Substitutions in a minibinder directed at a Spirosoma PIN domain-containing protein

Target sequence: MIYFDTDVLVHYFVAYAPVQHQQSKVIVGQAMTDGQFYVSQLSMQELAHTMGKFNQPAPLVEEAMNILRSISPVNYNLSHFERAMQLATRTGFSSINDCLHTALAESQGCAEIITYNRKQFDIIKSLTTLKVTILKVDEVELK

Starting binder sequence: MSELEQHVKDVLEELLEYKEYFSEIDVEDIKAAIEEVENNEEEELEVNLKVSVKGEEFKLPVDIGPDSDEQMERDIADYFLKLVKEQIKAQ

The two are predicted to dock like this:
């Protein structure tokens, strides 16, 4: 299972950056086809909020929620939050949501987390057993 | 002024170049948002602007602060401006 950070999902559903949109379509699409796609209810909350900020009409937000709902994403509990607090002592507490995503991916037995967020995940990758893949624009040219 | 505050201000000032396409109330709201960014003395600022063009409504909901994702807030502002310009040019 591959856990996708919300910024990857935003690029998948909103084409505001064409290169990242195409990259995320390939990577997320392949994970969906392979049955490896995973996200959480925190992902759903963040994606809906961010799609709203991008002026996405309600039908498109609802479609995105239906797609994410289909994999039965879990919510975090106190145990995830305690793990996120441990990570945040190293990353800073302003990144608590990135730490929650990491805790959720760990508890669900994901092998990998994929993100565009280098700033926080350069720190987190040394604190988790998950494979952390930080996407770059140049990776779209993989063929 | 932070780079994000300056970027949001630049987006708002570009909107005013198209003021003929907005209501008088919307033009006043754009000008008020520019003043809010210019006069902000706090570390945090919420910019919440709503404009209508040819019957379509667009929102600029940018959060500026030490905890904000600066690149995403810039992208939100840029995409807002793109959508408004597309609506101005729409048939």
């Amino acid at each position: 299972m591959i856990y996708f950070d919300t910024d990857v999902l935003v690029h998948y559903f909103v084409a505001y950056a064409p290169v990242q949109h195409q990259q995320s379509k390939v990577i997320v699409g392949q994970a969906m086809t392979d049955g490896q796609f995973y996200v959480s209810q925190l992902s759903m909350q963040e994606l809906a909020h961010t799609m709203g900020k991008f002026n996405q009409p309600a039908p498109l937000v609802e479609e995105a929620m239906n797609i994410l709902r289909s994999i039965s994403p879990v919510n975090y509990n106190l145990s995830h939050f305690e793990r996120a607090m441990q990570l945040a002592t190293r990353t800073g507490f302003s990144s608590i949501n990135d730490c929650l995503h990491t805790a959720l991916a760990e508890s669900q037995g994901c092998a990998e987390i994929i993100t565009y967020n280098r700033k926080q995940f350069d720190i987190i990758k040394s604190l988790t057993t998950l494979k952390v893949t930080i996407l770059k624009v140049d990776e779209v040219e993989l063929k | 002024m932070s780079e994000l505050e300056q970027h949001v201000k630049d987006v708002l000032e570009e909107l005013l170049e198209y003021k003929e396409y907005f209501s008088e109330i919307d033009v006043e709201d754009i000008k008020a948002a520019i003043e809010e960014v210019e006069n902000n003395e706090e570390e945090e600022l919420e910019v919440n602007l709503k404009v209508s063009v040819k019957g379509e409504e667009f929102k600029l909901p940018v959060d500026i602060g030490p905890d904000s994702d600066e690149q995403m807030e810039r992208d939100i502002a840029d995409y807002f401006l793109k959508l408004v310009k597309e609506q101005i040019k729409a048939q």

All structures and outcomes described here are computed, so each verdict rests on prediction rather than on an assay.

1. The p.Asp67Gly variant is predicted to bind the target better than the starting design, and it becomes the reference. Asp67, in the binder loop preceding helix 3, rests against target Ser94, whereas glycine only grazes that residue. Elsewhere, the backbone of binder Pro66 gains a hydrogen bond to target Lys119, binder Met72 reaches target Val10, and binder Asp69 comes near the similarly charged target Asp7. Glycine can adopt backbone angles that other residues cannot, and it may let the loop settle closer to the target.

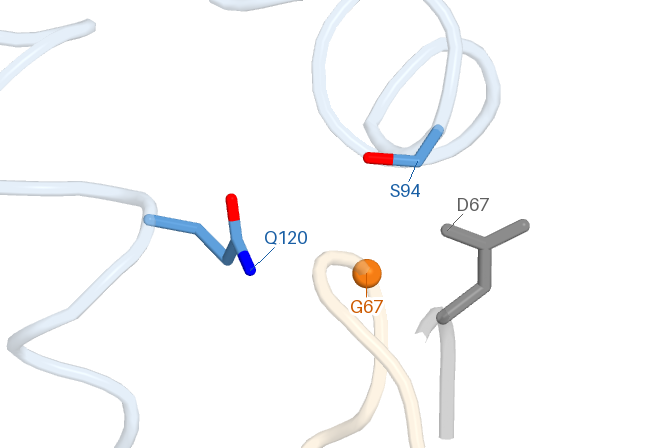
The p.Asp67Gly site with target Ser94 and Gln120, showing the old side chain in gray, the new one in orange and target residues in blue. Each close-up shows one of several predicted models, with close polar atoms joined by dashes; the discussion ignores those that don't recur across predictions.

2. The substitution p.Ser68Glu is predicted to be binding-neutral, and the reference keeps its serine. Both residues make only glancing contact with target Lys119 from this loop position. A carboxylate could in principle pair with the lysine, but no salt bridge forms in the model, which probably explains why the added charge brings nothing.

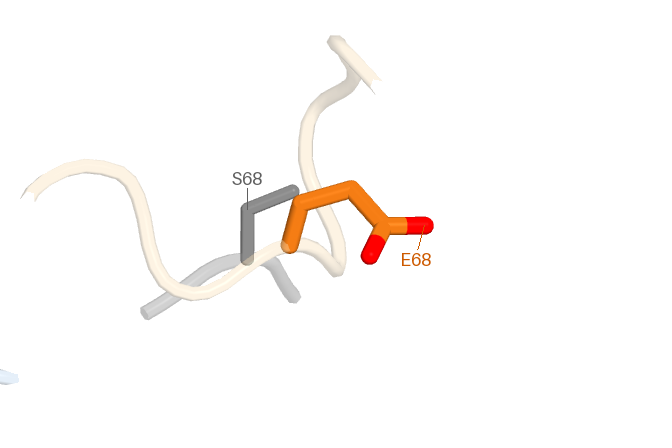
The p.Ser68Glu site, with no target residue near enough to be drawn.

3. For p.Glu70Asp, the computed effect on binding is favorable, and this candidate becomes the reference. Glu70, in binder helix 3, hardly reaches target Lys119, while aspartate lies against it and forms a salt bridge. The preceding loop also gains backbone hydrogen bonds, from Gly65 to target Lys119 and from Gly67 to target Ser94 and Gln120. Since the charge is unchanged, the benefit is likely geometric, with the shorter side chain placing its carboxylate where the lysine can meet both it and the loop.

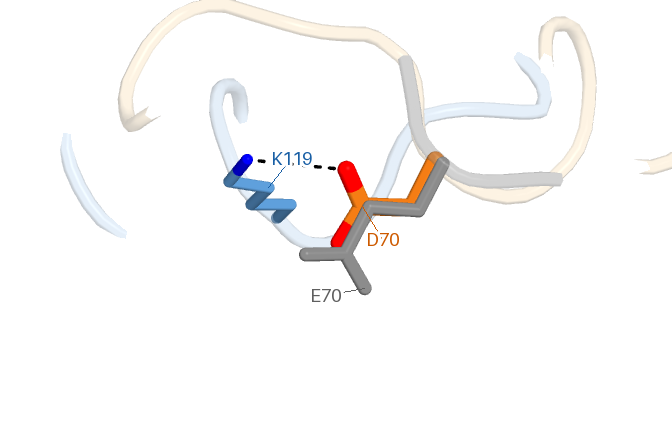
The p.Glu70Asp site with target Lys119.

4. Given p.Glu73Leu and p.Tyr79His together, the candidate is expected to fall far short of the reference in binding. In the reference, these helix 3 residues serve different purposes: Glu73 forms a salt bridge with target Lys53, and Tyr79 lies against target Tyr16 and Phe54. The candidate cannot be placed reliably on the target, so its contacts are unknown. Leucine removes the charge and histidine offers a smaller, more polar ring, but the loss cannot be assigned to either alone.

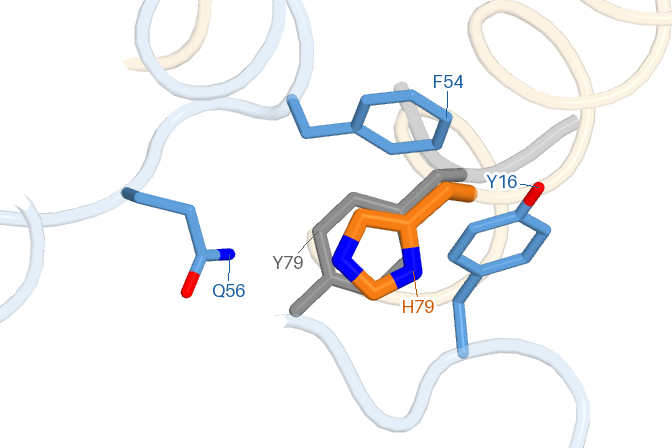
The p.Tyr79His site with target Tyr16, Phe54 and Gln56.

5. The combination of p.Met72Phe and p.Asp75Glu is predicted to leave the binder much less able to bind the target. Within helix 3, Met72 touches target Asp7, Val10, Thr50 and Phe54, of which phenylalanine retains only Thr50 and Phe54. Glutamate preserves the hydrogen bond that Asp75 makes to target Tyr16 but gives up its contact with Phe54. The binder shifts, losing backbone hydrogen bonds from Gly65 and Pro66 to target Lys119 and from Pro66 to target Gln120. A rigid ring may fit poorly where methionine can bend, although the longer acid could also contribute.

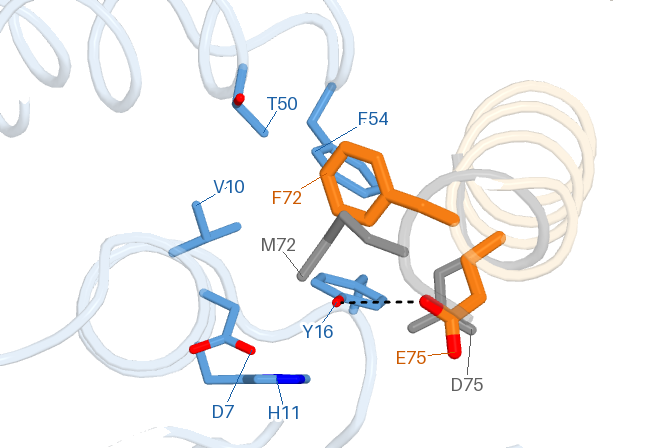
The p.Met72Phe and p.Asp75Glu sites with target Asp7, Val10, His11, Tyr16, Thr50 and Phe54.

6. With p.Asp69Tyr in place, the target is predicted to be engaged far worse than by the reference. Asp69, in the binder loop, contacts target Asn117 and sits close to target Asp7, an apparently repulsive pairing. Tyrosine removes that charge and lies against both residues. However, binder Gly67 loses its backbone hydrogen bond to target Ser94, and binder Ser68 and Asp70 lose, respectively, a hydrogen bond and packing with target Lys119. The bulky ring seems to disturb its neighbors at a cost exceeding any electrostatic relief.

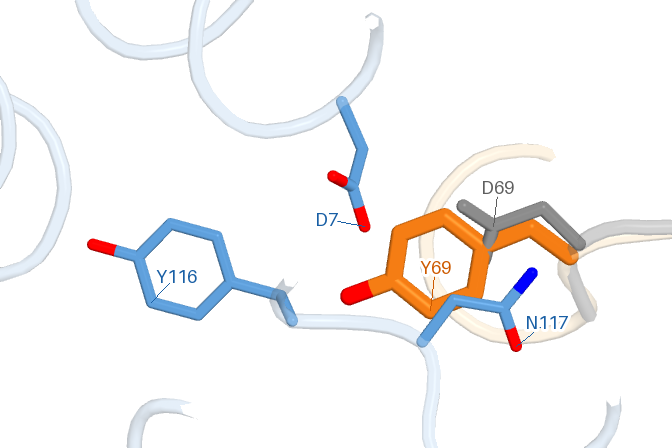
The p.Asp69Tyr site with target Asp7, Tyr116 and Asn117.

7. The variant carrying p.Pro66Glu and p.Gly67Leu is predicted to bind much worse and is dropped. In the reference, the Pro66 backbone hydrogen-bonds to target Lys119 and Gln120, and the Gly67 backbone to target Ser94 and Gln120. Glutamate makes no lasting contact, and leucine merely rests on Ser94. Binder Gly65 and Ser68 also lose their hydrogen bonds to Lys119. Proline and glycine both have unusual backbone preferences, so replacing them together probably changes the shape of the loop, though their separate effects are unresolved here.

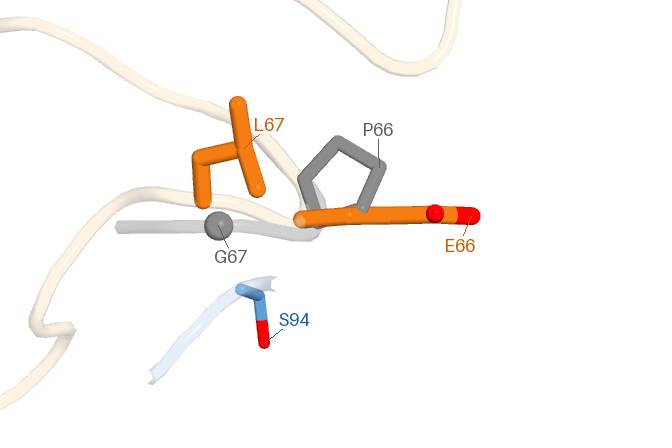
The p.Pro66Glu and p.Gly67Leu sites with target Ser94, the old binder being laid onto the new pose.

8. Together, p.Asp69Leu and p.Asp75Asn are a large predicted loss for binding. They remove the loop carboxylate beside target Asp7 and Asn117, along with the charge on the helix 3 residue that hydrogen-bonds to target Tyr16 and touches Phe54. No dependable binding arrangement emerges, so the new side chains cannot be inspected for a cause. The result echoes that of tyrosine at position 69, but the change at position 75 may matter as well.

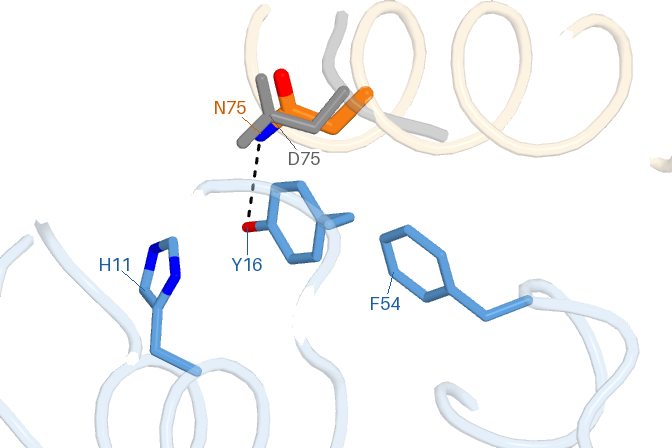
The p.Asp75Asn site with target His11, Tyr16 and Phe54.

9. For p.Asp69Tyr combined with p.Glu73Tyr, the computed verdict on binding is strongly unfavorable. Aromatic rings replace both the loop aspartate that contacts target Asn117 and the helix 3 glutamate that pairs with target Lys53, and the position of the binder becomes uncertain. Because p.Asp69Tyr is already very damaging alone, this candidate says little about position 73, beyond showing that tyrosine there provides no rescue.

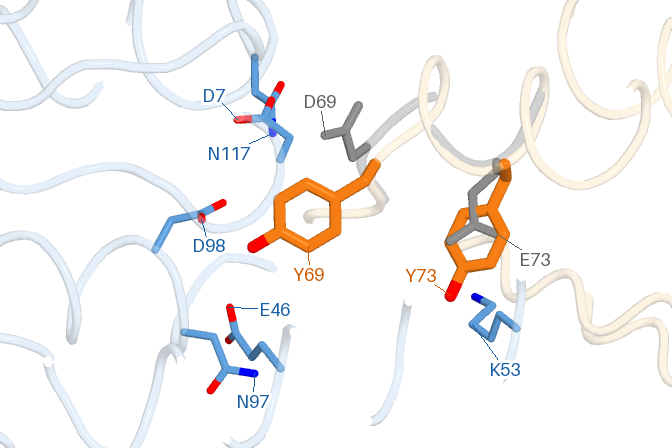
The p.Asp69Tyr and p.Glu73Tyr sites with target Asp7, Glu46, Lys53, Asn97, Asp98 and Asn117, the variant being laid onto the earlier design's pose.

10. Given p.Pro66Arg, the candidate is expected to bind far less well than the reference. The backbone hydrogen bonds from this loop position to target Lys119 and Gln120 disappear, and arginine only brushes target Ser94. Binder Gly65 and Ser68 lose backbone bonds to Lys119, and binder Gly67 loses its bond to Gln120. A positive charge near the lysine may be unhelpful, but the similar failure of the candidate containing p.Pro66Glu points more toward the loss of proline's conformational restraint.

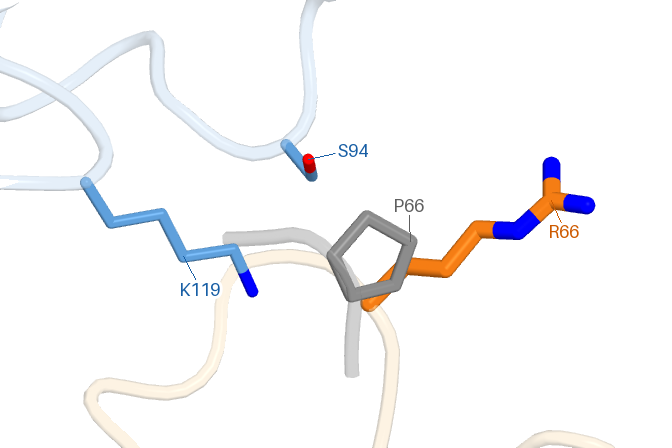
The p.Pro66Arg site with target Ser94 and Lys119.

11. The p.Glu44Ile variant is predicted to leave the binder less able to bind the target. Position 44 lies in a separate binder loop, and neither residue maintains contact with the target. Nevertheless, binder Ser68 loses a hydrogen bond to target Lys119, and binder Asp70 no longer packs against that lysine. The effect appears indirect, and the contacts do not reveal how it arises.

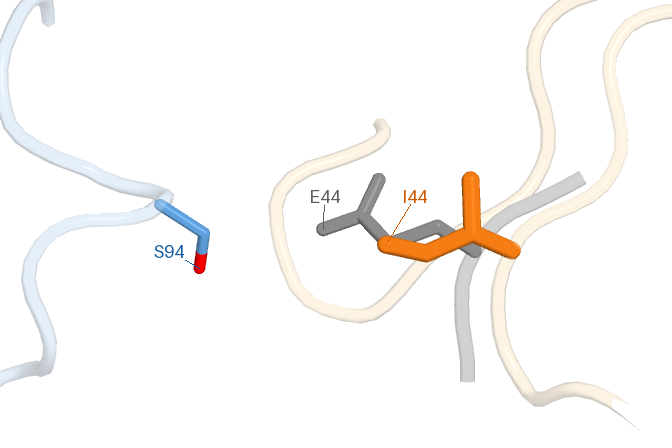
The p.Glu44Ile site with target Ser94.

12. With p.Pro66Gln in place, modelled binding is far worse than that of the reference. Like arginine, glutamine makes only marginal contact with target Ser94 and forfeits the backbone hydrogen bonds of Pro66 to target Lys119 and Gln120. Binder Gly65 also loses its bond to Lys119, and binder Gly67 its bonds to Ser94 and Gln120. Since a neutral residue fails much as the charged ones do, the likeliest explanation is that the proline ring holds the loop in its binding conformation.

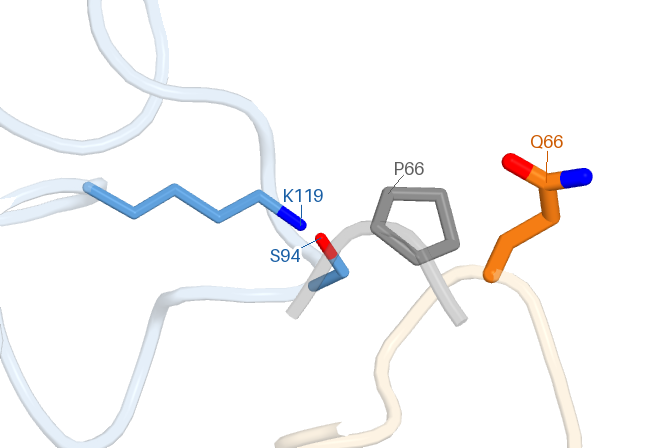
The p.Pro66Gln site with target Ser94 and Lys119.

13. The p.Ser68Pro variant is predicted to bind much worse and is set aside. In the current reference, Ser68 hydrogen-bonds to target Lys119 and Gln120 through its backbone, and to Lys119 through its side chain. Proline sustains no target contact, while binder Gly67 loses its bonds to target Ser94 and Gln120, and binder Asp69 leaves target Asn117. Glutamate was tolerated here in an earlier reference, so the damage probably owes more to proline's constrained backbone and missing amide hydrogen than to removal of the hydroxyl.

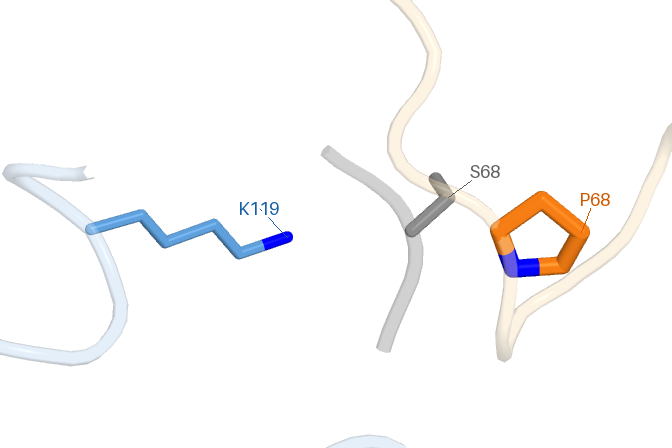
The p.Ser68Pro site with target Lys119.

14. The substitution p.Tyr79Ile is a large predicted loss for binding. From helix 3, isoleucine still touches target Tyr16 and Phe54, just as tyrosine does, so the identity of the partners does not explain the result. A broad, flat ring may cover these aromatic residues better than a short, branched side chain. That reading would also fit the earlier candidate containing the smaller histidine, although it carried a second substitution.

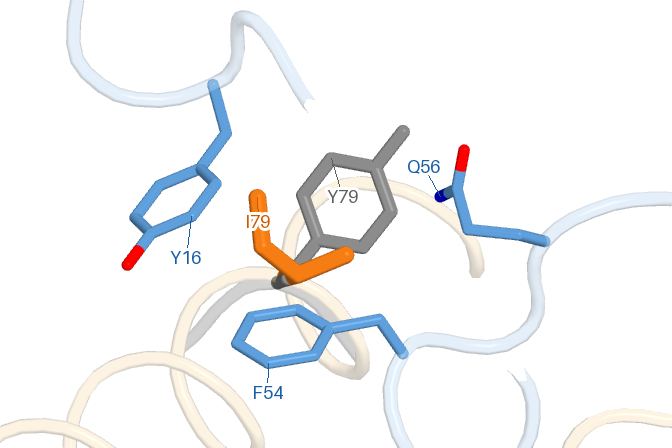
The p.Tyr79Ile site with target Tyr16, Phe54 and Gln56.

15. For p.Met72His, the computed effect on binding is strongly unfavorable. Histidine keeps contact with target Phe54 but loses target Asp7, Val10 and Thr50. The binder shifts, bringing its Tyr79 against target Val14 while breaking the backbone hydrogen bonds of its Gly65 and Pro66. The same bonds are lost in the candidate containing p.Met72Phe, which suggests that this site needs a slender, flexible, nonpolar side chain, and that its fit helps to position the neighboring loop.

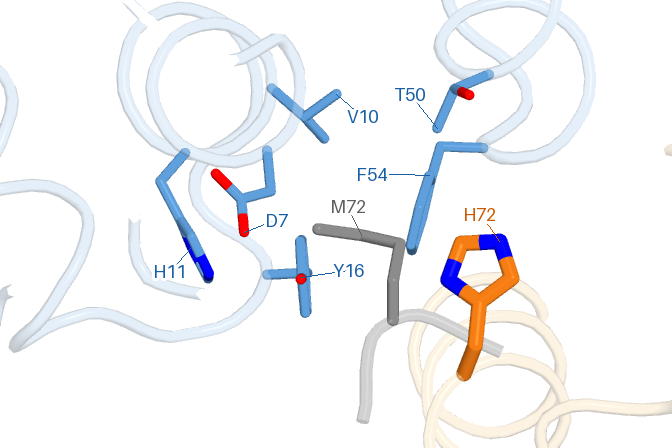
The p.Met72His site with target Asp7, Val10, His11, Tyr16, Thr50 and Phe54.

16. Given p.Ile25Gln and p.Pro61Met, the candidate is expected to surpass the reference in binding, and both substitutions are carried forward. Position 25, in binder helix 2, has no persistent target contact before or after the change. In strand 2, Pro61 packs against target Lys53 and makes a backbone hydrogen bond to it, while methionine retains only the packing. The contacts therefore do not account for the gain. Methionine may suit the strand or the aliphatic stem of the lysine, but neither substitution is tested alone.

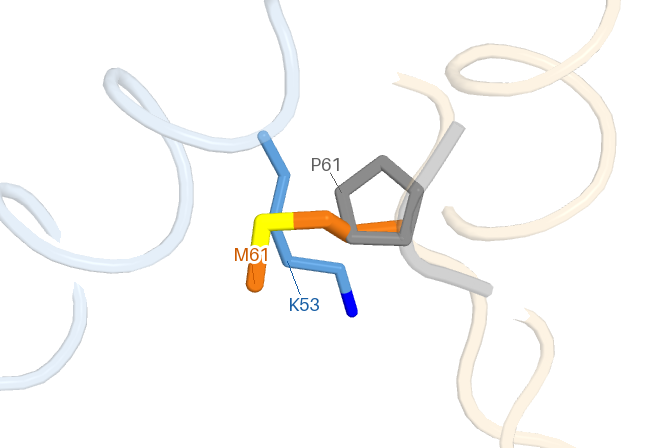
The p.Pro61Met site with target Lys53.

17. The p.Gly65Tyr variant is predicted to leave the binder less able to bind the target than the new reference. Tyrosine rests against target Ser94 but gives up the backbone hydrogen bond from Gly65 to target Lys119. Binder Pro66 and Ser68 lose their backbone bonds to target Gln120, and binder Asp70 loses its packing against Lys119. A large side chain at the start of the loop appears to gain a local contact at the expense of the wider network.

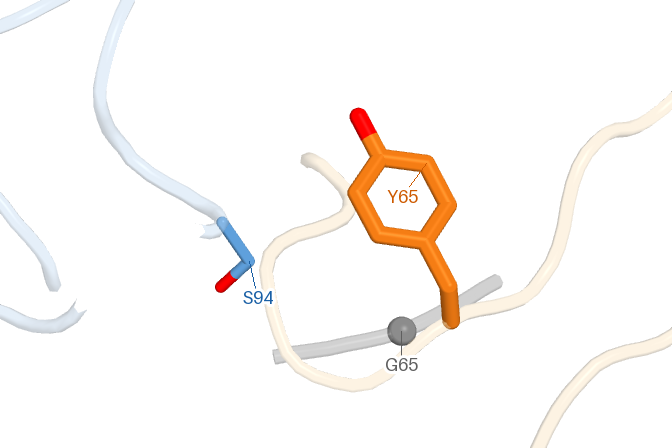
The p.Gly65Tyr site with target Ser94.

The best design overall is candidate 16, which carries p.Ile25Gln, p.Pro61Met, p.Asp67Gly and p.Glu70Asp. It is predicted to bind far better than the starting design, and its interface is modelled with confidence.

Final binder sequence: MSELEQHVKDVLEELLEYKEYFSEQDVEDIKAAIEEVENNEEEELEVNLKVSVKGEEFKLMVDIGPGSDDQMERDIADYFLKLVKEQIKAQ

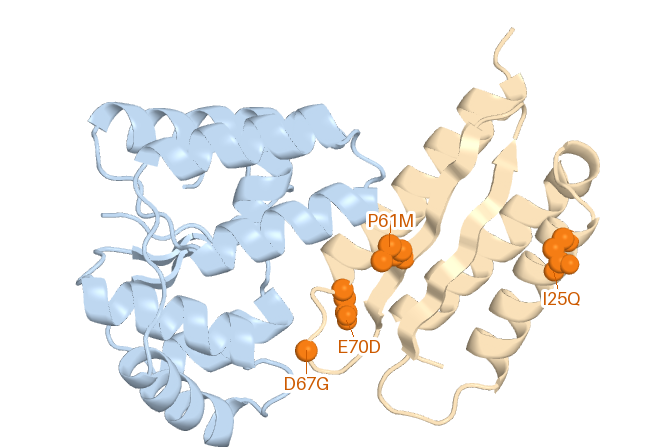
The whole final complex, with the target in pale blue, the binder in pale orange and the side chains that differ from the start as orange spheres.

Against this target, the predictions favor a loop whose backbone can hydrogen-bond to target Ser94, Lys119 and Gln120. In the binder, this means glycine at 65 and 67, proline at 66 and a residue such as serine at 68, where proline should be avoided. Aspartate is the best residue examined at 69 despite its proximity to target Asp7, and aspartate is preferred to glutamate at 70 for pairing with target Lys119. Bulky replacements within the loop tend to exchange this network for isolated contacts.

Along binder helix 3, the predictions favor flexible methionine over a ring at 72, against target Asp7, Val10, Thr50 and Phe54, and tyrosine at 79, against target Tyr16 and Phe54. Glu73, which pairs with target Lys53, and Asp75, which hydrogen-bonds to target Tyr16, are prudently retained, although they are varied only in combination. The interface is completed by binder Met61, Asp63 and Ile76 around target Lys53 and binder Lys59 and Leu83 at target Asn55, whose individual requirements remain untested. Positions without steady target contact also deserve care, since replacing binder Glu44 with isoleucine weakens predicted binding.